# Fitting a nanobody to a Nocardia HNH endonuclease

This site on an HNH endonuclease from Nocardia poses a problem of mixed chemistry. Its helices and loops place hydrophobic side chains beside acidic and basic ones, so a binder has to cover nonpolar surface without burying charges that lack a partner.

The target sequence, which may be one domain of the protein: MSTDRDRVAEVLSRIDAANARIERTGELGEQVGGGRAPSRSATFKCASADLHIATQARNQLLIDMVGDAESVPAELAAQLRMTGRHAASVLQIARTGTEQLQRHTFGFITTK

The starting nanobody: QVQLVESGGGLAKPGGSLRLSCVATGTIGDIQKMGWYRQAPGKDRELVAEIGATGRINYADSVKGRFTISRDDAKNAVYLQMSDLKSEDTAVYYCNIMVTGFGFEPGGFGNYWGQGTRVTVSS

Predicted structure:
């Protein structure tokens, strides 16, 4: 049974690992002006998928830890390495967002 | 909406120092990379410095040892400490922030650019 501290550390570690894999590809590049996006390697695509899933897990943990509170405490946002504004936006999506945005943000619909 | 607010540009003498700041206002998601580019009159825009989500840093050869980039994710801010300024550093400096989570596919990234801050180095 993991503590909240352990769960936070685990999800942030997953995010850090995914970002490191993305950065090691050297493919996280500029798309300036009217140029087309460069082709992305399978490694980049897999690491980006891992980042997406890990980010969803962090967002799930945020709404689990905030419970019924009206807003995200500043301490909780800091624990998750989020600005207060970013954390508030995630909470708002969980409570009043569209189903499409909820699936993107959390991996499931949060208002059912 | 998101806006980038740049500050810290201005006039400097050779050998002097300036510190550029760029703060994102509004709601911004997960920042993947932050950086500084510059464009001198008649030249192409070039990378000066960038810092990734892991803290990995990349500098243009012309500024290594003189400029230092840092970021503050709590404030959605990126900074460029410029030291030992040279006339060749004269340019408009642009902040760039790259974020993840755009669209529904992994690997979708959005870019935000500042309006630029002018740095002039002259004796």
């Amino acid at each position: 049974m993991s503590t909240d501290r352990d769960r936070v550390a685990e999800v942030l570690s997953r995010i850090d690992a995914a970002n490191a894999r993305i950065e090691r590809t050297g493919e996280l590049g500029e798309q300036v002006g009217g140029g087309r996006a460069p082709s992305r390697s399978a490694t980049f695509k897999c690491a980006s998928a891992d980042l997406h899933i890990a980010t969803q897990a962090r967002n799930q943990l945020l709404i689990d830890m905030v419970g019924d509170a009206e807003s995200v405490p500043a301490e909780l946002a800091a624990q998750l390495r989020m600005t207060g504004r970013h954390a508030a936006s995630v909470l708002q999506i969980a409570r009043t967002g569209t189903e499409q945005l909820q699936r993107h943000t959390f991996g499931f619909i949060t208002t059912k | 909406q998101v806006q980038l607010v740049e500050s810290g540009g201005g006039l400097a003498k050779p050998g002097g120092s300036l510190r550029l700041s760029c703060v994102a206002t509004g709601t911004i998601g997960d920042i993947q990379k932050m950086g500084w580019y510059r464009q001198a009159p008649g030249k192409d825009r070039e990378l000066v410095a960038e810092i990734g989500a892991t803290g990995r840093i990349n500098y243009a050869d012309s500024v290594k040892g003189r400029f230092t980039i840092s970021r503050d994710d709590a404030k959605n801010a990126v900074y460029l400490q410029m030291s030992d300024l040279k006339s060749e550093d004269t340019a408009v400096y642009y902040c760039n922030i790259m974020v993840t989570g755009f669209g529904f596919e992994p690997g979708g990234f959005g870019n935000y650019w500042g309006q630029g801050t002018r740095v002039t180095v002259s004796s």

Every structure and binding effect described here is computed, and none is measured in a laboratory. Numbering runs sequentially along each chain and follows no antibody scheme. Residues belong to the binder unless marked as the target's. Each step is compared with the parent sequence, the best design up to that point.

## Step 1: G29L and G101T

The mutations are G to L at position 29 in CDR1 and G to T at position 101 in CDR3. G29 grazes target H86, and the G101 backbone hydrogen-bonds to target H104. For binding, the pair is predicted to be harmful, and it is dropped. L29 packs against and hydrogen-bonds to target H86, but T101 has no steady contact and G26 loses its bond to target R85. The losses may outweigh the gain.

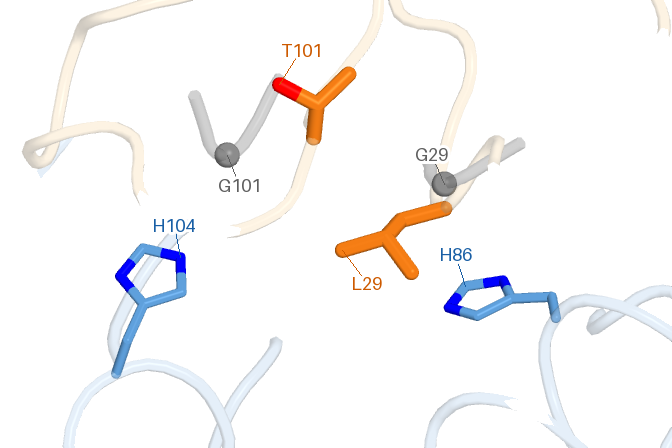
G29L and G101T near target H86 and H104, with old side chains gray, new ones orange and target residues blue. In every panel, a dashed line is a polar contact in that particular model; the text counts only contacts that most of the models share.

## Step 2: Q32L and F104V

Q to L at position 32 accompanies F to V at position 104. Q32 hydrogen-bonds to target N19 and rests on target L28, while F104 lies against target Q100. The pair is computed to be favorable for binding and enters the parent sequence. L32 keeps only the contact with target L28, and the V104 backbone bonds to target H104. T100 and P106 gain packing on target L51 and H104, respectively. A nonpolar neighbor plausibly suits target L28, though either mutation could be responsible.

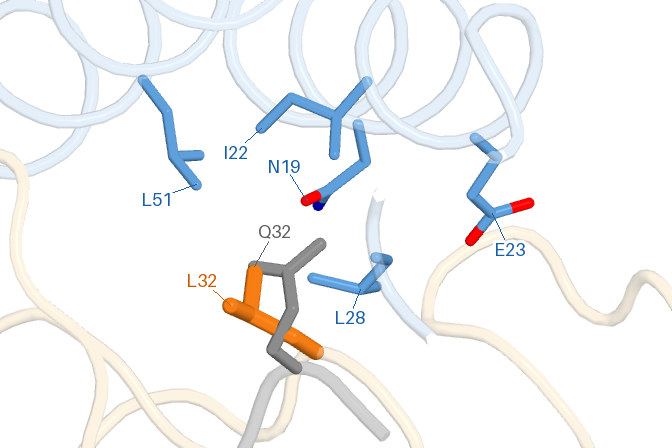
Q32L among target N19, I22, E23, L28 and L51.

## Step 3: G52H, T54P and E105I

This step makes G to H at position 52, T to P at position 54 and E to I at position 105. In CDR2, T54 sits against target N19, A20 and E23, bonding to that glutamate through both backbone and side chain. G52 and E105 only brush target E23 and H104, respectively. The variant is expected to bind far more loosely and is discarded. No reliable pose emerges. Proline lacks threonine's hydroxyl and amide hydrogen, which is one possible cause.

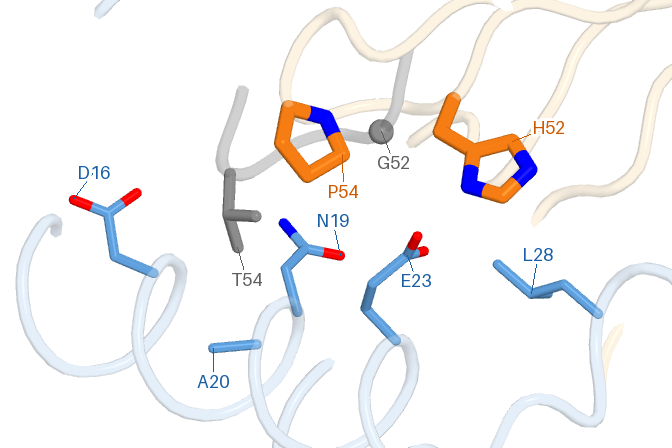
T54P and G52H near target N19, A20 and E23.

## Step 4: D30S and F102V

D to S at position 30 comes with F to V at position 102. D30 forms a salt bridge with target R58, and F102 lies on target H86, S89 and I93. The pair leaves the predicted hold far looser, so the parent sequence stays. The variant cannot be placed confidently. Losing the charge, the ring or both may explain this.

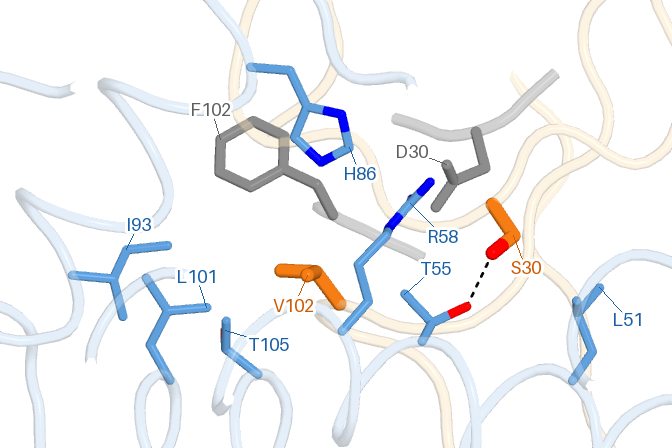
F102V and D30S near target R58, H86 and I93.

## Step 5: K33R, M98V and G103F

The mutations are K to R at position 33, M to V at position 98 and G to F at position 103. K33 skims target L28 and G29, M98 packs against target L28, and G103 has no steady partner. For binding, the trio is predicted to be beneficial, and it is kept. R33 settles on target L28 and G29, V98 recedes, and F103 still lacks a partner. L32 reaches target L51 as T100 leaves it, while Y37 bonds to the target E30 backbone and G101 to target H104. Arginine's broad guanidinium group may cover the target loop better, but its effect is not isolated.

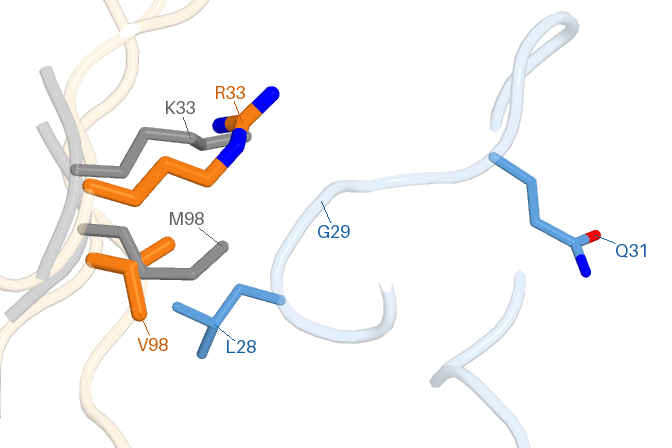
K33R and M98V beside target L28, G29 and Q31.

## Step 6: L32I and G107L

L to I at position 32 joins G to L at position 107. L32 contacts target L28 and L51, while G107 grazes target S48. The pair is modelled as favorable for binding and carries forward. I32 keeps both contacts, and L107 packs against target A49 and H52. The added buried surface is a likely contributor.

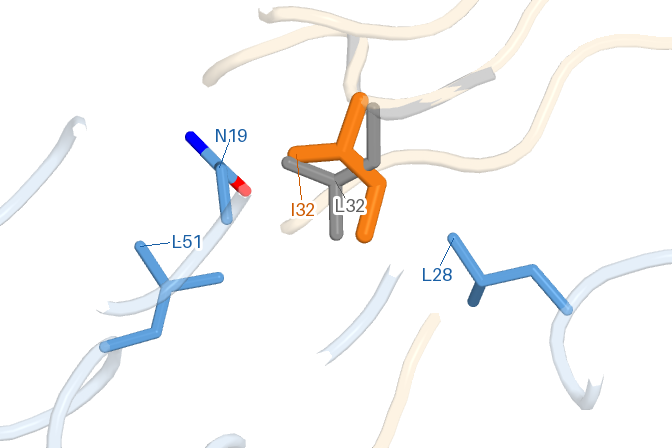
L32I beside target N19, L28 and L51.

## Step 7: G52T and F109W

Here the mutations are G to T at position 52 and F to W at position 109. G52 brushes target E23, and F109 nestles against target L28, F44 and S48. The variant is predicted to bind far more loosely and is dropped. T52 hydrogen-bonds to target E23, but R56 loses that residue, W109 loses target L28 and L107 loses target A49. Extra bulk at either position may displace its neighbors.

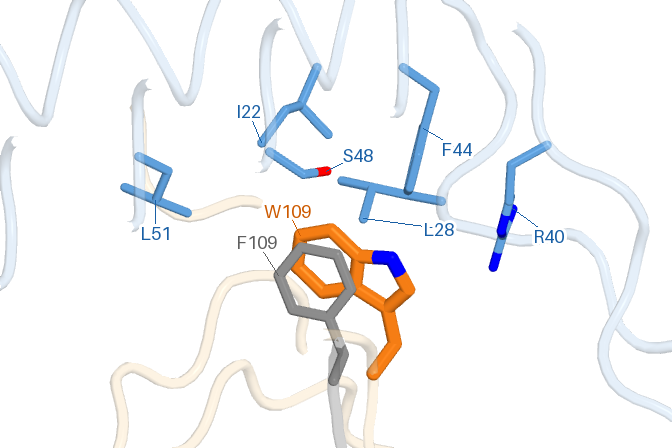
F109W among target L28, F44, S48 and L51.

## Step 8: R33N, T54D and T100W

This step combines R to N at position 33, T to D at position 54 and T to W at position 100. R33 covers target L28 and G29, T54 bonds to target E23, and T100 skims target L51. The computed hold becomes far looser, and the parent sequence stands. With no trustworthy pose, repulsion between D54 and target E23 is only one candidate cause.

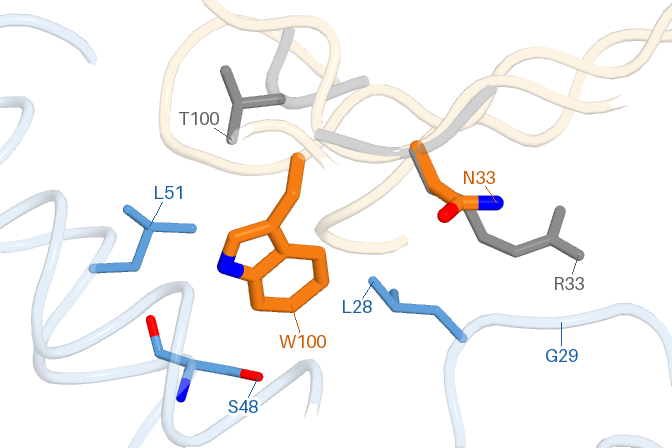
T100W and R33N laid onto the earlier pose, near target L28, G29, S48 and L51.

## Step 9: G26V and R33K

G to V at position 26 accompanies R to K at position 33. G26 lightly touches target R85, and R33 rests on target L28 and G29. The predicted effect on binding is harmful, so neither is kept. V26 stays marginal, K33 loses target G29, and F102 loses target H86, S89 and V90. New backbone bonds from T27 and G29 to target S89 and H86 apparently do not compensate.

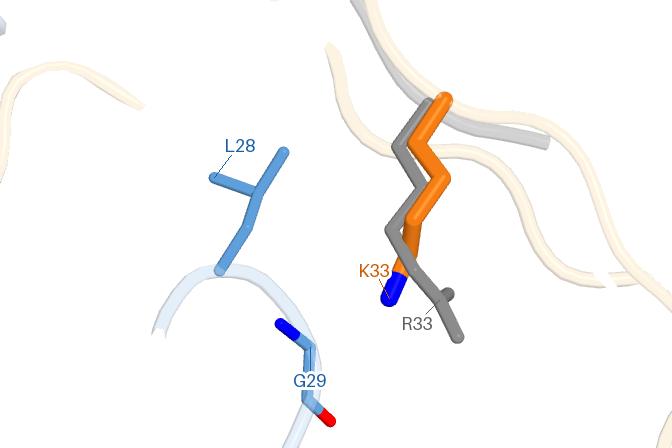
R33K beside target L28 and G29.

## Step 10: G29S and F103W

The mutations are G to S at position 29 and F to W at position 103. G29 grazes target H86, and F103 now lies on target L101. The pair is predicted to be neutral for binding, and the parent sequence stays. S29 remains peripheral, while W103 trades packing for a backbone bond to target H104. I28 and R56 gain contacts as F102 loses target S89, so the effects may cancel.

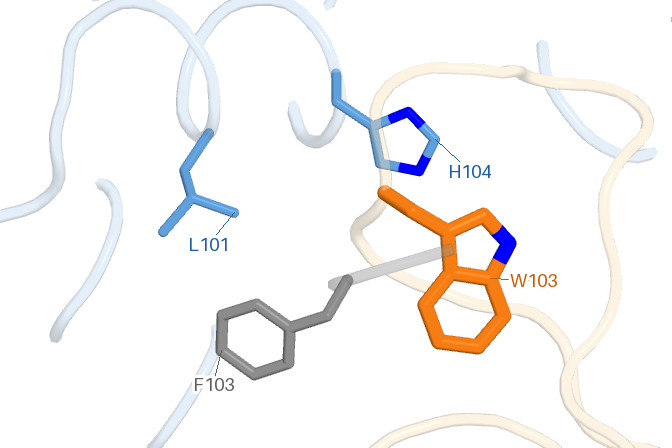
F103W near target L101 and H104.

## Step 11: I32Q and F103P

I to Q at position 32 comes with F to P at position 103. I32 packs against target L28 and L51, and F103 against target L101. The variant is expected to bind far more loosely and is discarded. Q32 only skims its neighbors, and P103 makes no lasting contact. Lost hydrophobic packing at either site probably matters.

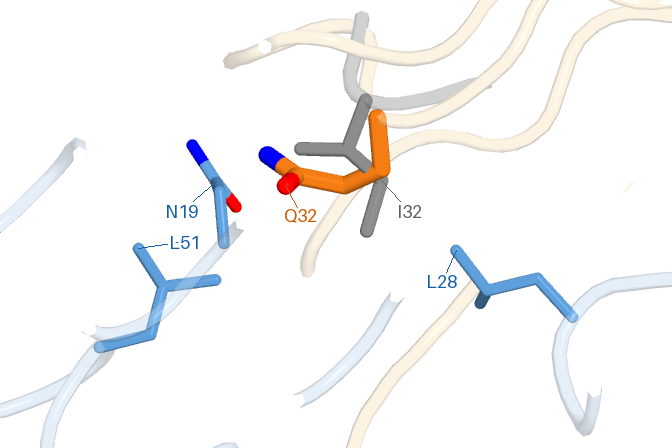
I32Q beside target N19, L28 and L51.

## Step 12: R33A

The single mutation is R to A at position 33, where arginine covers target L28 and G29. It leaves the predicted hold far looser, so R33 stays. A33 retains target L28 but loses target G29. Despite gains elsewhere, F103 also loses target L101 and F109 loses target S48. This isolated change suggests that the long side chain helps seat the wider interface.

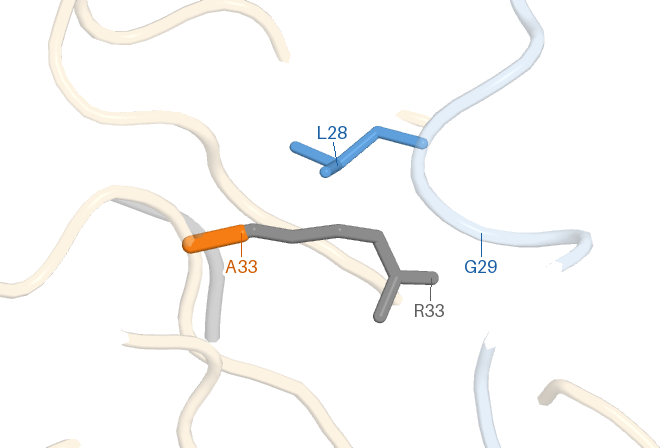
R33A beside target L28 and G29.

## Step 13: G101T and L107F

G to T at position 101 joins L to F at position 107. The G101 backbone bonds to target H104, and L107 contacts target A49 and H52. For binding, the pair is computed to be inconsequential, and it is not adopted. T101 loses the bond, F107 shifts to target H104, and F109 loses target L28. The new ring contact may offset those losses.

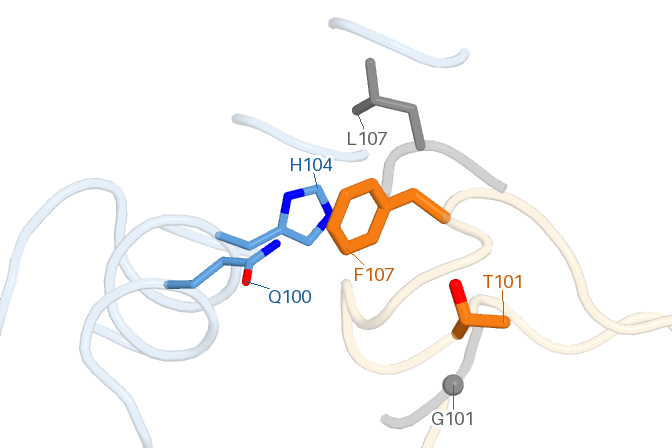
L107F and G101T near target Q100 and H104, with the old binder laid onto the new pose.

## Step 14: G26Y and F109Y

This step makes G to Y at position 26 and F to Y at position 109. G26 brushes target R85, and F109 sits against target L28, F44 and S48. The pair is predicted to be strongly unfavorable for binding and is dropped. Y26 packs against target R85, and Y109 hydrogen-bonds to target S48 but leaves target L28. R33 and L107 also lose contacts. The hydroxyl may pull the ring out of a mostly nonpolar niche.

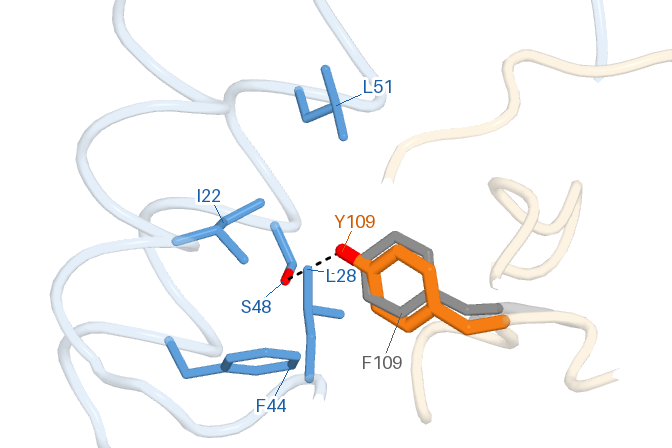
F109Y among target L28, F44, S48 and L51.

## Step 15: G101N

The mutation is G to N at position 101, whose backbone bonds to target H104. The variant is predicted to bind more tightly and becomes the parent sequence. N101 has no steady target contact. I28 gains target R85 and S89, and E105 gains target H104, while F102 and L107 shed some packing. These contacts do not clearly explain the gain, though replacing glycine may restrict the loop's flexibility.

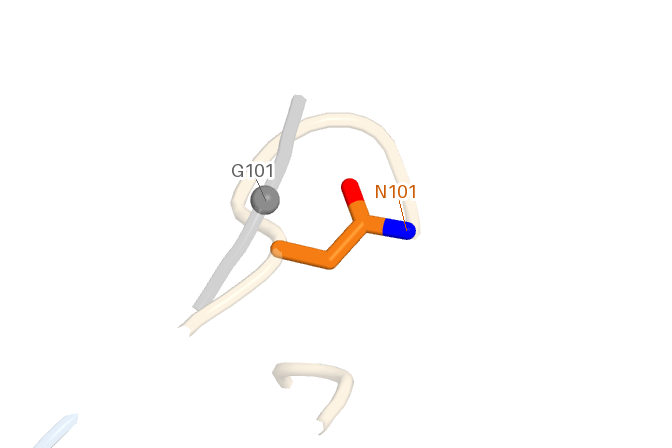
G101N, with no target residue close enough to be drawn.

## Step 16: D30T, R56Q and F102V

The mutations are D to T at position 30, R to Q at position 56 and F to V at position 102. D30 pairs with target R58, R56 lies along target E23 and R24, and F102 contacts target H86, V90 and T105. The modelled hold becomes far looser, and none is kept. No dependable pose results. As in step 4, the acid and the ring disappear together, so their roles cannot be separated.

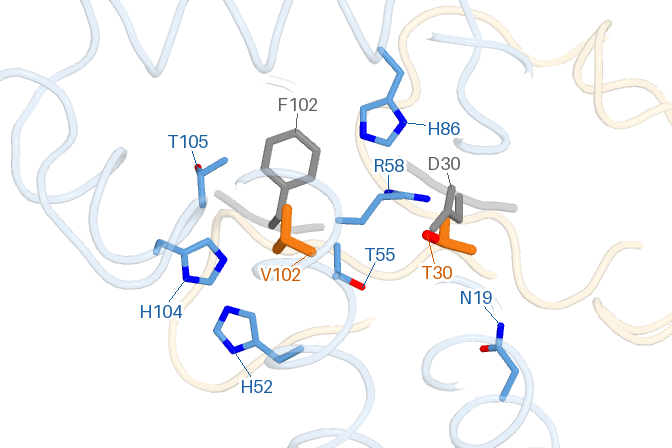
F102V and D30T near target R58, H86 and T105.

## Step 17: F102L and V104L

F to L at position 102 accompanies V to L at position 104. F102 rests on target H86, V90 and T105, while V104 grazes target H52 and H104. For binding, the pair is predicted to be harmful, and it is discarded. L104 and N101 gain backbone bonds to target H104, but L102 makes only glancing contacts and I28 loses its packing. Leucine may fill the ring's space poorly, although position 104 could also account for the result.

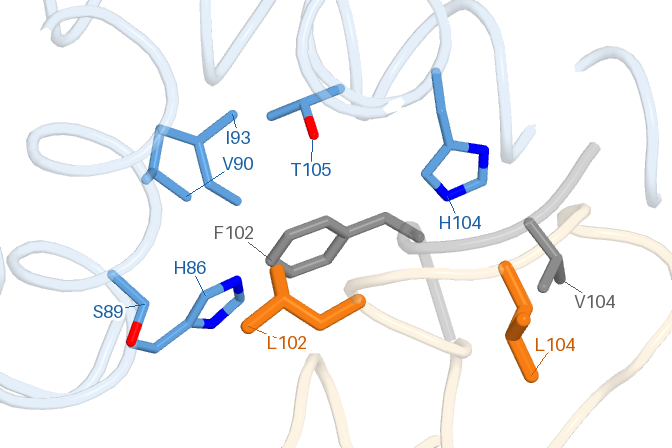
F102L and V104L near target H86, V90, H104 and T105.

## Step 18: V104L

V to L at position 104 now appears alone, replacing the valine that skims target H52 and H104. It is computed to be unfavorable for binding, so V104 stays. L104 merely brushes target L101, while I28, F102 and E105 lose target S89, V90 and H104, respectively. Valine's compact, beta-branched shape may support the loop better.

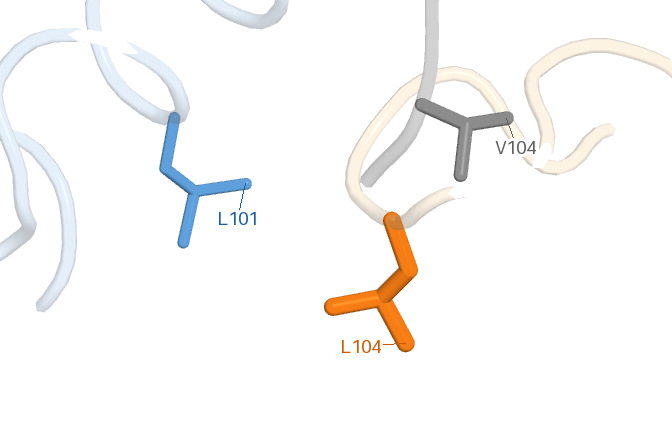
V104L near target L101, with the old binder laid onto the new pose.

## Step 19: T54I, V104L and N111W

This step combines T to I at position 54, V to L at position 104 and N to W at position 111. T54 bonds to target E23, V104 grazes target H52 and H104, and N111 brushes target L28. The variant is expected to bind more loosely and is dropped. I54 keeps the backbone bond to target E23 but lacks the side-chain bond. W111 bonds to the target L28 backbone and packs against target Q31, while Y37 and W113 lose contacts with target E30. The missing hydroxyl may matter, but L104, still barely engaged, already carries a predicted cost alone.

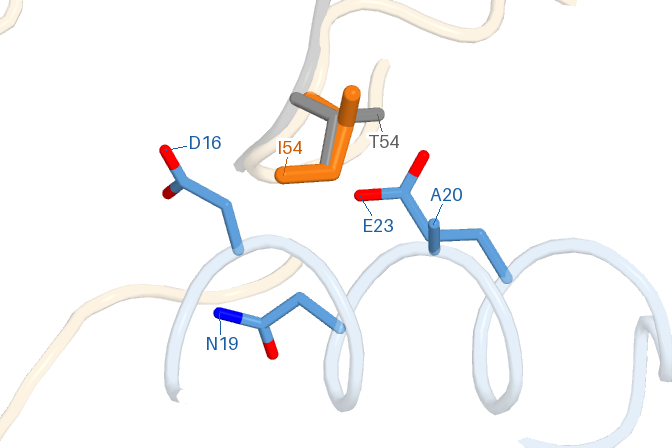
T54I beside target D16, N19, A20 and E23.

## The resulting design

The best design comes from step 15 and is predicted to bind far better than the start. It carries Q32I, K33R, M98V, G101N, G103F, F104V and G107L.

Its sequence: QVQLVESGGGLAKPGGSLRLSCVATGTIGDIIRMGWYRQAPGKDRELVAEIGATGRINYADSVKGRFTISRDDAKNAVYLQMSDLKSEDTAVYYCNIVVTNFFVEPLGFGNYWGQGTRVTVSS

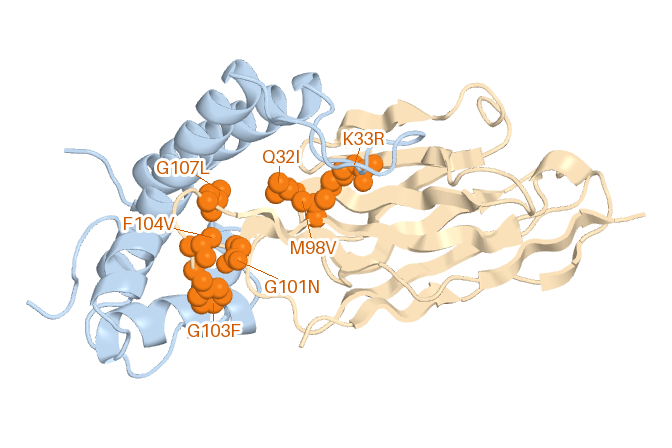
The whole final complex, with the target pale blue, the binder pale orange and side chains that differ from the start as orange spheres.

## What this target wants from a binder

The predictions favor surrounding target L28 with a branched hydrophobic residue at position 32, arginine at 33 and phenylalanine at 109. Of these, only R33 is tested alone. They also favor nonpolar CDR3 side chains on the target helices: F102 against target H86, V90 and T105, F103 against target I93 and L101, and L107 against target L51 and H52. Asparagine at 101 and valine at 104 are preferred despite little direct contact, perhaps because they shape the loop.

The favored designs keep their polar partners too. D30 pairs with target R58, T54 bonds to target E23, and in the best design framework Y37 and R45 engage target E30.

The predictions argue against alanine at 33 and leucine at 104. With less certainty, because the mutations come in groups, they also disfavor glutamine at 32, enlarging G52 or F109, shrinking F102, and replacing D30 or T54. A new hydrogen bond does not guarantee better predicted binding, so each mutation is best judged by what happens across the whole interface.